Interviewer: The target is a fungal cyanate hydratase, with this sequence: MSLATLDTSQHPNLPSASATLFKAKAAKKFSFEQIAQHIGRNEVATAAIFYGQAKASPEDITNLASLLGIPQEVLEDQLNGFPDRGKSVEMPPKEPLIYRLYEIVQNYGYAYKAVLNEKFGDGIMSAISFSTKVEKETDADGNNWAVITLRGKWLPFSRF

The starting minibinder is: GDDGIKYIRFEAIINGKIKKFVLAVDEKNVQTEEDKQKTLEEIEKIADEFYEKYKDEGKPDSYLIINFIFAVAETLQDELGYEVIEVENIN

Modelled complex:
Amino acid sequence: MSLATLDTSQHPNLPSASATLFKAKAAKKFSFEQIAQHIGRNEVATAAIFYGQAKASPEDITNLASLLGIPQEVLEDQLNGFPDRGKSVEMPPKEPLIYRLYEIVQNYGYAYKAVLNEKFGDGIMSAISFSTKVEKETDADGNNWAVITLRGKWLPFSRF
Amino acid sequence: GDDGIKYIRFEAIINGKIKKFVLAVDEKNVQTEEDKQKTLEEIEKIADEFYEKYKDEGKPDSYLIINFIFAVAETLQDELGYEVIEVENIN
Repeated sequence: MSLATLDTSQHPNLPSASATLFKAKAAKKFSFEQIAQHIGRNEVATAAIFYGQAKASPEDITNLASLLGIPQEVLEDQLNGFPDRGKSVEMPPKEPLIYRLYEIVQNYGYAYKAVLNEKFGDGIMSAISFSTKVEKETDADGNNWAVITLRGKWLPFSRF
Repeated sequence: GDDGIKYIRFEAIINGKIKKFVLAVDEKNVQTEEDKQKTLEEIEKIADEFYEKYKDEGKPDSYLIINFIFAVAETLQDELGYEVIEVENIN
């Protein structure tokens, strides 16, 4: 079984919190699923905190510090302020798995827009009032499928 | 509005340019002019902190706008307890 680890060669500009969090995760041998369950958060949202791509609430900091055995004042200091989203992220991405997510938008973005507009009218799906989850499905032939669910609140354009 | 959502327009300077935004929040969060003023004052604090963090970093507009949008949304959620639906750059 392979747990997610930090590859500093691909993420040279991650915040100091990332190194601290991933080191403790590895020492405890926790998956993101286990951490998320303990802190009452979504698994992807938890991983985003580890990569400096989402803000940790004060409660998140307390729960992570307790679970991972990190001094609370260390995490408070390292997670202070706004996340720097994109500091270590190139677009288009070079990492092969992430590139496939980028490719989906390039190939199907306008098809999604057209279908969403037929169902909801003119507007957007929020990436702020938003959640996502990742699941594994195994079919009858033993093939594994990745299922990514995106759920965002619909915001009509007719209010500006 | 009639959709249960309160829209608040605001501006911030990003890379020396005036950028215009719309905040969409649950209307229960902003019912009075006092609520609106409190919201705008908090956004100004965020903009000032954001400016100090990034003023010498040389980041492109798109980078700064995304970070600012999420800084506004997350701070309003954390500090004021708002249900933020969206923050959108409109120029």

Designer: All structures and effects on binding here are computational predictions, not measurements.

Interviewer: Is a binder carrying Tyr7Arg and Arg9Glu a weaker or stronger partner for the target?

Designer: Far weaker, the prediction says, so the starting design remains our template. On the binder's first strand, Tyr7 lies against target Leu155, Arg159 and Phe160, while Arg9 hydrogen-bonds to the Phe160 backbone. The variant cannot be placed reliably. Trading an aromatic ring for a positive charge beside Arg159 may hurt, but the two mutations cannot be judged separately.

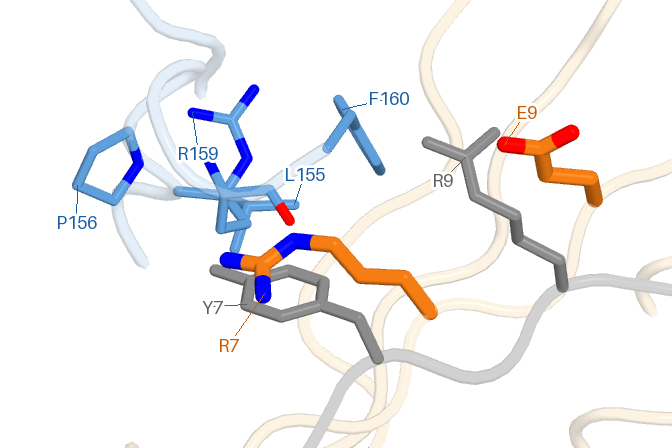
Tyr7Arg and Arg9Glu overlaid on the template's pose, with old side chains gray, new ones orange, and target Leu155, Arg159 and Phe160 blue. The close-ups each come from a single predicted structure, whose polar contacts are dashed; the text follows the consensus of the predictions, so the two can differ.

Interviewer: If you tried Glu86Asp in the binder, what would you anticipate?

Designer: A large decline in predicted binding, so the template stands. Glu86, on the third strand, hydrogen-bonds to target Ser126 and rests against Ile124 and Leu155. Aspartate keeps the charge but is one carbon shorter. This particular template may need the extra reach, though the variant has no dependable pose to check that against.

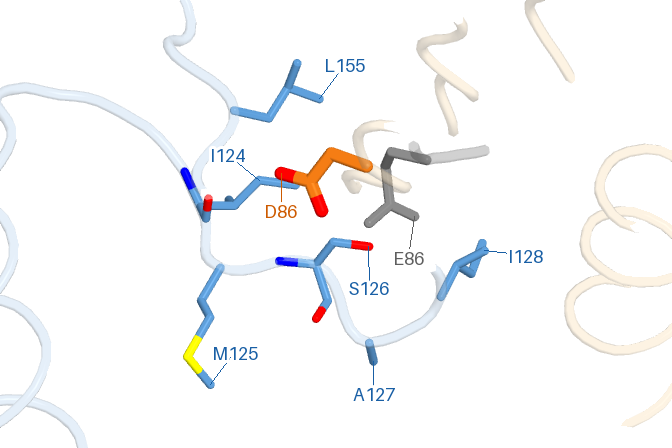
Glu86Asp overlaid on the template's pose, near target Ile124, Ser126 and Leu155.

Interviewer: If we introduced Tyr63Lys, should we expect the binder to improve?

Designer: No, expect a steep decline. From the second helix, Tyr63 hydrogen-bonds to target Asp84 and the Lys87 backbone, and leans on Gly86. With lysine, the binder's placement becomes uncertain. Lysine could in principle pair with an aspartate, but a flexible chain probably cannot replace a rigid ring holding a hydroxyl against this loop. Tyr63 stays.

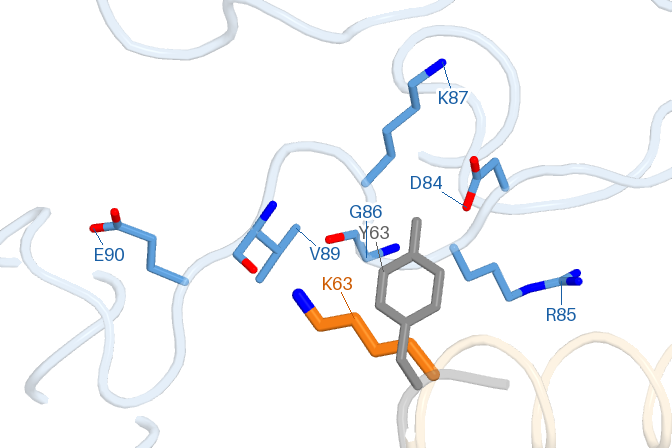
Tyr63Lys overlaid on the template's pose, beside target Asp84, Gly86 and Lys87.

Interviewer: What do Ile5Met and Asn67His together do to the strength of the complex?

Designer: They weaken it greatly in the prediction, and neither is kept. Ile5, on the first strand, only grazes target Leu155, whereas Asn67, on the second helix, hydrogen-bonds to the backbone of target Arg85. A bulkier histidine might spoil that bond, but with two mutations and no trustworthy pose, the cause remains open.

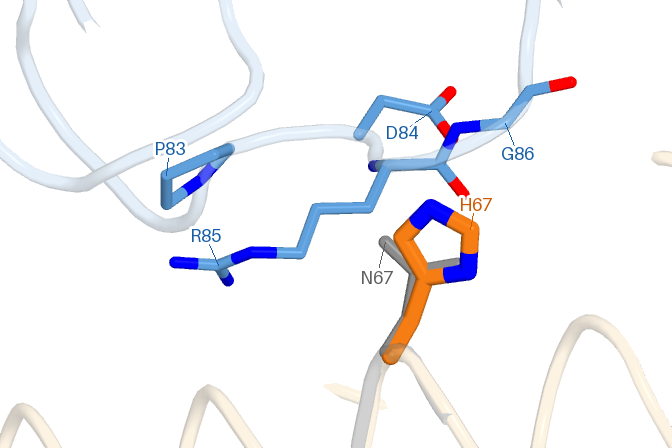
Asn67His overlaid on the template's pose, with target Asp84, Arg85 and Gly86.

Interviewer: Is the Glu88Ile variant a weaker or stronger partner?

Designer: Stronger, by the prediction, and it becomes the template. Glu88, on the third strand, hardly reaches target Ile124, Phe157 and Phe160. Isoleucine settles against Ile124 and Phe160, and this greasy patch presumably prefers hydrocarbon to a carboxylate. Nearby, binder Glu86 leaves Ile124 but gains contact with target Ile128 and a hydrogen bond to the Ala127 backbone.

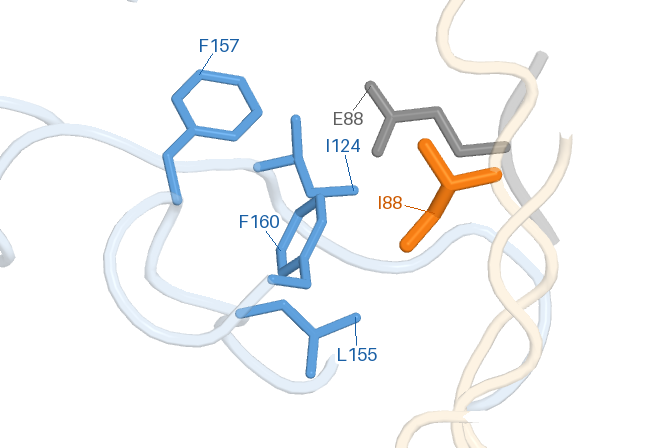
Glu88Ile with target Ile124, Leu155, Phe157 and Phe160.

Interviewer: What outcome for binding would you anticipate from Glu49Arg?

Designer: Essentially no predicted change, so it is not adopted. Glu49, on the first helix, touches target Phe82, and arginine does the same. Since reversing the charge matters so little, the contact probably involves only the carbon stem that both side chains have.

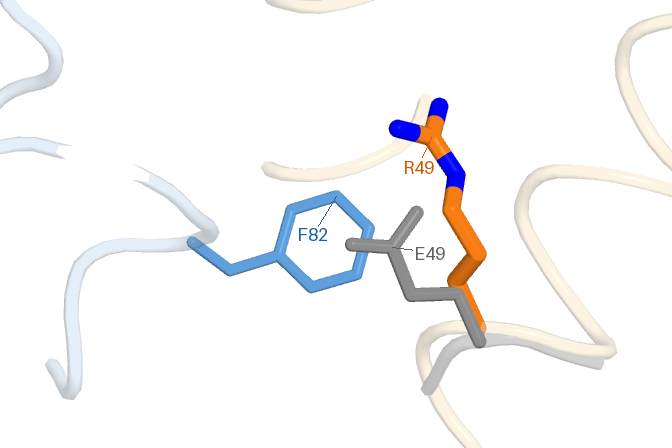
Glu49Arg beside target Phe82.

Interviewer: Should we expect Tyr54His to improve the binder?

Designer: No, expect a decline. Tyr54, on the first helix, lies against target Asp84 and hydrogen-bonds to it. Histidine scarcely touches that aspartate, probably because it is too short to stand in for the tyrosine hydroxyl. Binder Tyr63 also loses its bond to the target Lys87 backbone. New contacts elsewhere apparently do not compensate, and the template keeps Tyr54.

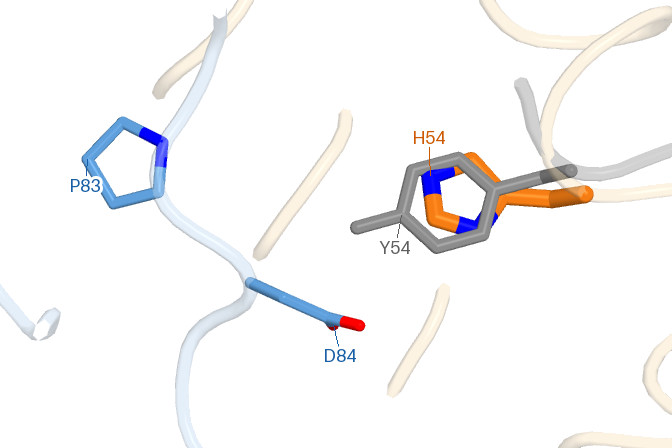
Tyr54His with target Pro83 and Asp84.

Interviewer: What does Glu74Val do to the strength of the complex?

Designer: It weakens the modelled complex and is set aside. Glu74, on the second helix, forms a salt bridge with target Arg85 and a hydrogen bond to the Lys55 backbone. Valine still touches Lys55 but can make neither bond, and binder Asp78 loses its own salt bridge to that lysine. This positively charged patch seems to want an acidic partner.

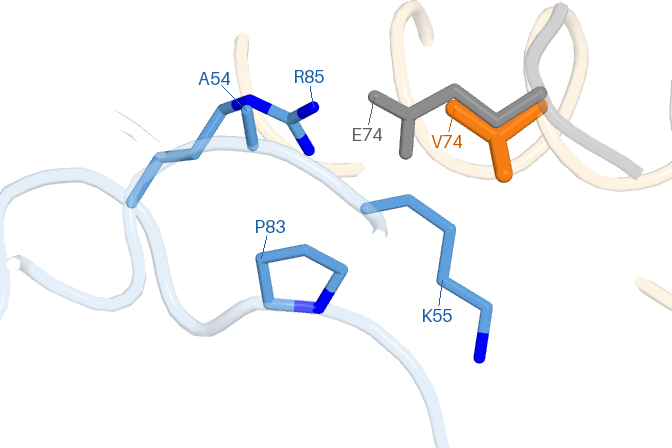
Glu74Val with target Lys55, Pro83 and Arg85.

Interviewer: Does Glu49Ile make a weaker or stronger partner?

Designer: Apparently neither, as computed, so Glu49 stays. Isoleucine meets target Phe82 just as glutamate does. Acidic, basic and hydrophobic side chains all fare alike here, which suggests that a position can touch the target while contributing little that depends on its identity.

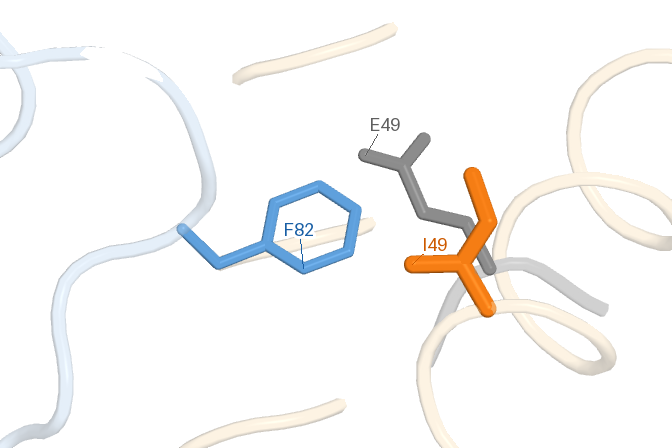
Glu49Ile beside target Phe82.

Interviewer: If you tried Glu86Asp on the present template, what would you anticipate?

Designer: An improvement in predicted binding, making this the new template. Aspartate stays against target Ser126 and Leu155, giving up glutamate's hydrogen bonds to Ser126 and Ala127 and its contact with Ile128. Meanwhile, the backbone of binder Ile85 gains a bond to target Ser129, and binder Arg9 bonds to the target Phe160 backbone.

The same mutation fares very badly in the second round, and the only difference in background is position 88. Perhaps, with Ile88 anchoring the strand, a shorter side chain lets the backbone settle against the target.

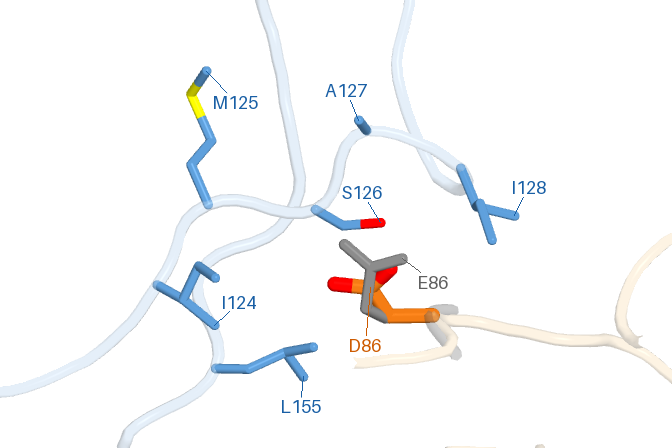
Glu86Asp with target Ser126, Ala127, Ile128 and Leu155.

Interviewer: If we introduced Arg9Tyr with Asp86Glu, should we expect an improvement?

Designer: No, expect a decline, leaving the template as it is. Tyrosine loses Arg9's bond to the target Phe160 backbone and only brushes that residue. Glu86 regains its bond to target Ser126 and touches Ile124 and Ile128, but it undoes the previous round's gain. That reversal could explain the result by itself, so the tyrosine's share is unclear.

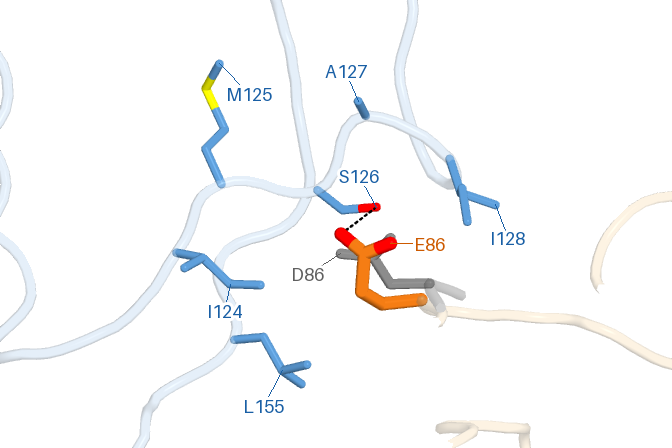
Asp86Glu with target Ile124, Ser126, Ile128 and Leu155.

Interviewer: What does Ile85Glu do to the complex?

Designer: It is predicted to weaken it, so Ile85 stays. This third-strand residue bonds through its backbone to target Ser126 and Ser129 and rests on Lys153. Glutamate preserves all that, adding a salt bridge to Lys153 and a hydrogen bond to Ser129. The contacts therefore don't explain the decline. Possibly isoleucine's preference for strands matters, or stripping water from the carboxylate costs too much.

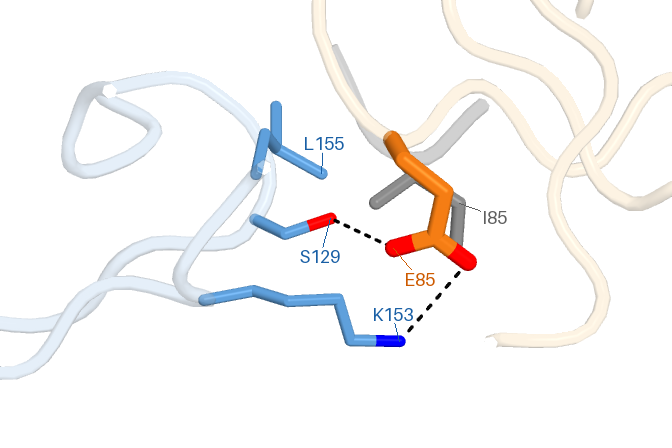
Ile85Glu with target Ser129, Lys153 and Leu155.

Interviewer: Is the variant with Asp2Asn and Phe70Val a weaker or stronger partner?

Designer: Much weaker, as modelled, and both are dropped. Asp2, in a binder loop, has a salt bridge to target Arg159 that neutral asparagine cannot keep. Phe70, on the second helix, spans target Arg85 and Ile128, while valine reaches only Arg85. Either the lost charge pair or the lost hydrophobic cover could be responsible, or both.

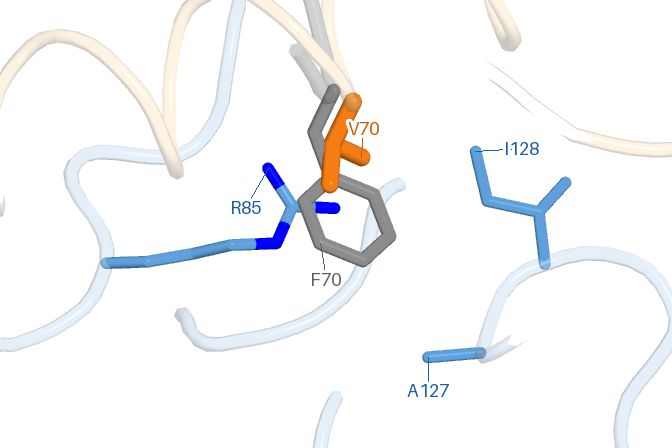
Phe70Val with target Arg85, Ala127 and Ile128.

Interviewer: What would you anticipate from Tyr7Leu together with Ala71Ser?

Designer: A decline in computed binding, so neither carries forward. Leucine keeps Tyr7's contacts with target Arg159 and Phe160 but misses Leu155, and binder Asp2 loses its salt bridge to Arg159. On the second helix, serine touches target Phe82 as alanine does, though a hydroxyl may suit that ring less well. The round doesn't separate these effects.

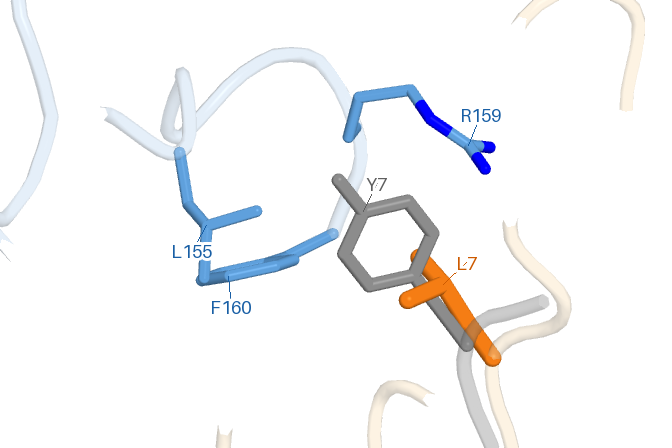
Tyr7Leu with target Leu155, Arg159 and Phe160.

Interviewer: If we introduced Ala24Phe, should the binder improve?

Designer: No, a decline is expected, and Ala24 stays. In this template the alanine, on the second strand, has no consistent contact with the target. Phenylalanine reaches target Leu155 and Phe160, but binder Arg9 loses its bond to the Phe160 backbone. The large ring may crowd a patch that neighboring side chains already cover.

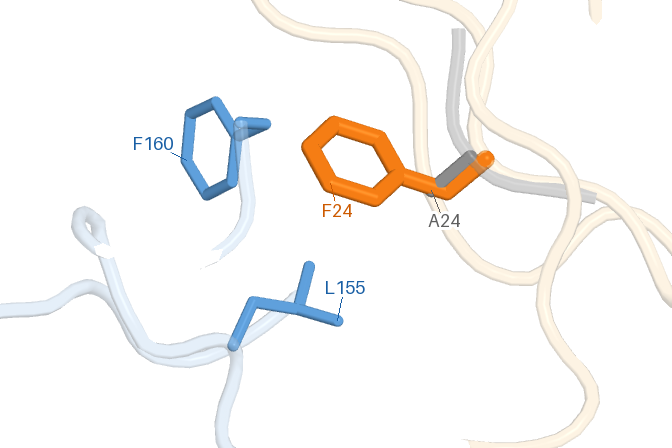
Ala24Phe with target Leu155 and Phe160.

Interviewer: What do Ile69Arg and Ile88Val do to the strength of the complex?

Designer: They strengthen it in the prediction, and both enter the template. Position 69, on the second helix, only skims target Ile128 with either side chain. Val88 keeps isoleucine's contacts with target Ile124 and Phe160. Elsewhere, binder Ala24 now meets target Leu155, and binder Ile90 meets Phe160. The smaller valine may allow a closer fit, and arginine may suit a position outside the main contact, but neither can take the credit alone.

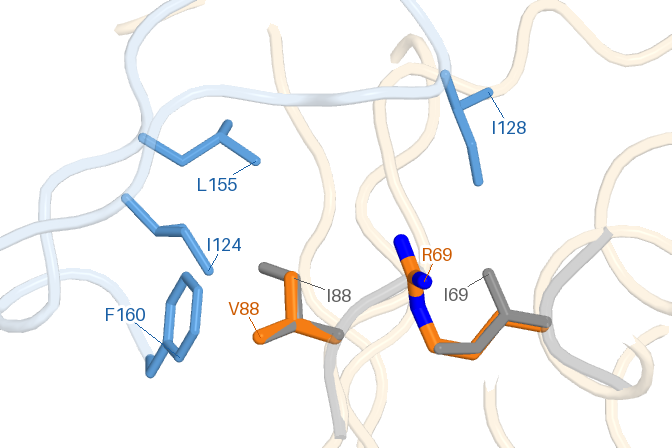
Ile88Val and Ile69Arg with target Ile124, Ile128, Leu155 and Phe160.

Interviewer: Do Asn67Ser and Glu74Ile make a weaker or stronger partner?

Designer: A far weaker one, the prediction indicates, so the template holds. Serine bonds to the backbone of target Gly86 in place of Arg85. Isoleucine touches target Lys55 and Pro83 but forfeits the salt bridge to Arg85, and binder Asp78 again loses its bridge to Lys55. This echoes Glu74Val, although the serine may add to the damage.

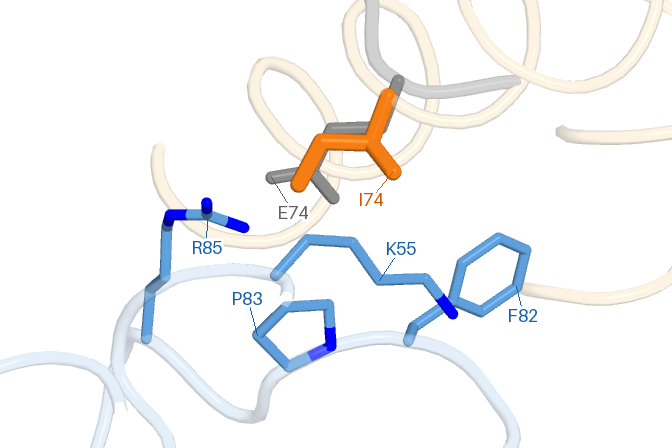
Glu74Ile with target Lys55, Phe82, Pro83 and Arg85.

Interviewer: Which design comes out best overall?

Designer: The one that differs from the start by Ile69Arg, Glu86Asp and Glu88Val. Its predicted binding is far better than the starting design's, and its interface is modelled with confidence. Its sequence is: GDDGIKYIRFEAIINGKIKKFVLAVDEKNVQTEEDKQKTLEEIEKIADEFYEKYKDEGKPDSYLIINFRFAVAETLQDELGYEVIDVVNIN

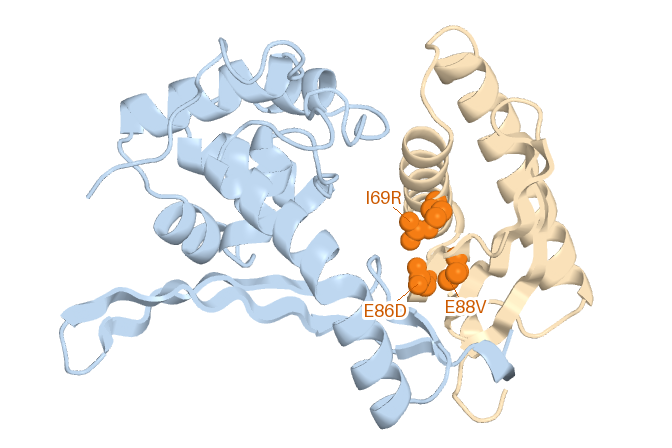
The whole final complex, with the target pale blue, the binder pale orange, and side chains that differ from the start as orange spheres.

Interviewer: So what does this target want from a binder?

Designer: Around target Asp84, Arg85 and Lys55, the predictions favor well-placed polar groups: tyrosines at binder positions 54 and 63, and glutamate at 74. They also lean toward keeping Asn67, and Phe70 reaching across to target Ile128, though that evidence comes from paired mutations.

Against target Ile124, Leu155 and Phe160, they favor a branched hydrophobic residue at binder position 88, a small one at 24, and probably tyrosine at 7. Along the third strand they prefer isoleucine at 85, with its backbone bonded to the target, and aspartate at 86, but only once 88 is hydrophobic. Position 49 is tolerant.

They disfavor replacing the tyrosines that reach target Asp84, removing the acid that faces target Arg85, putting glutamate at binder position 85 or 88, and adding a bulky ring at 24, even when the mutation brings extra contacts.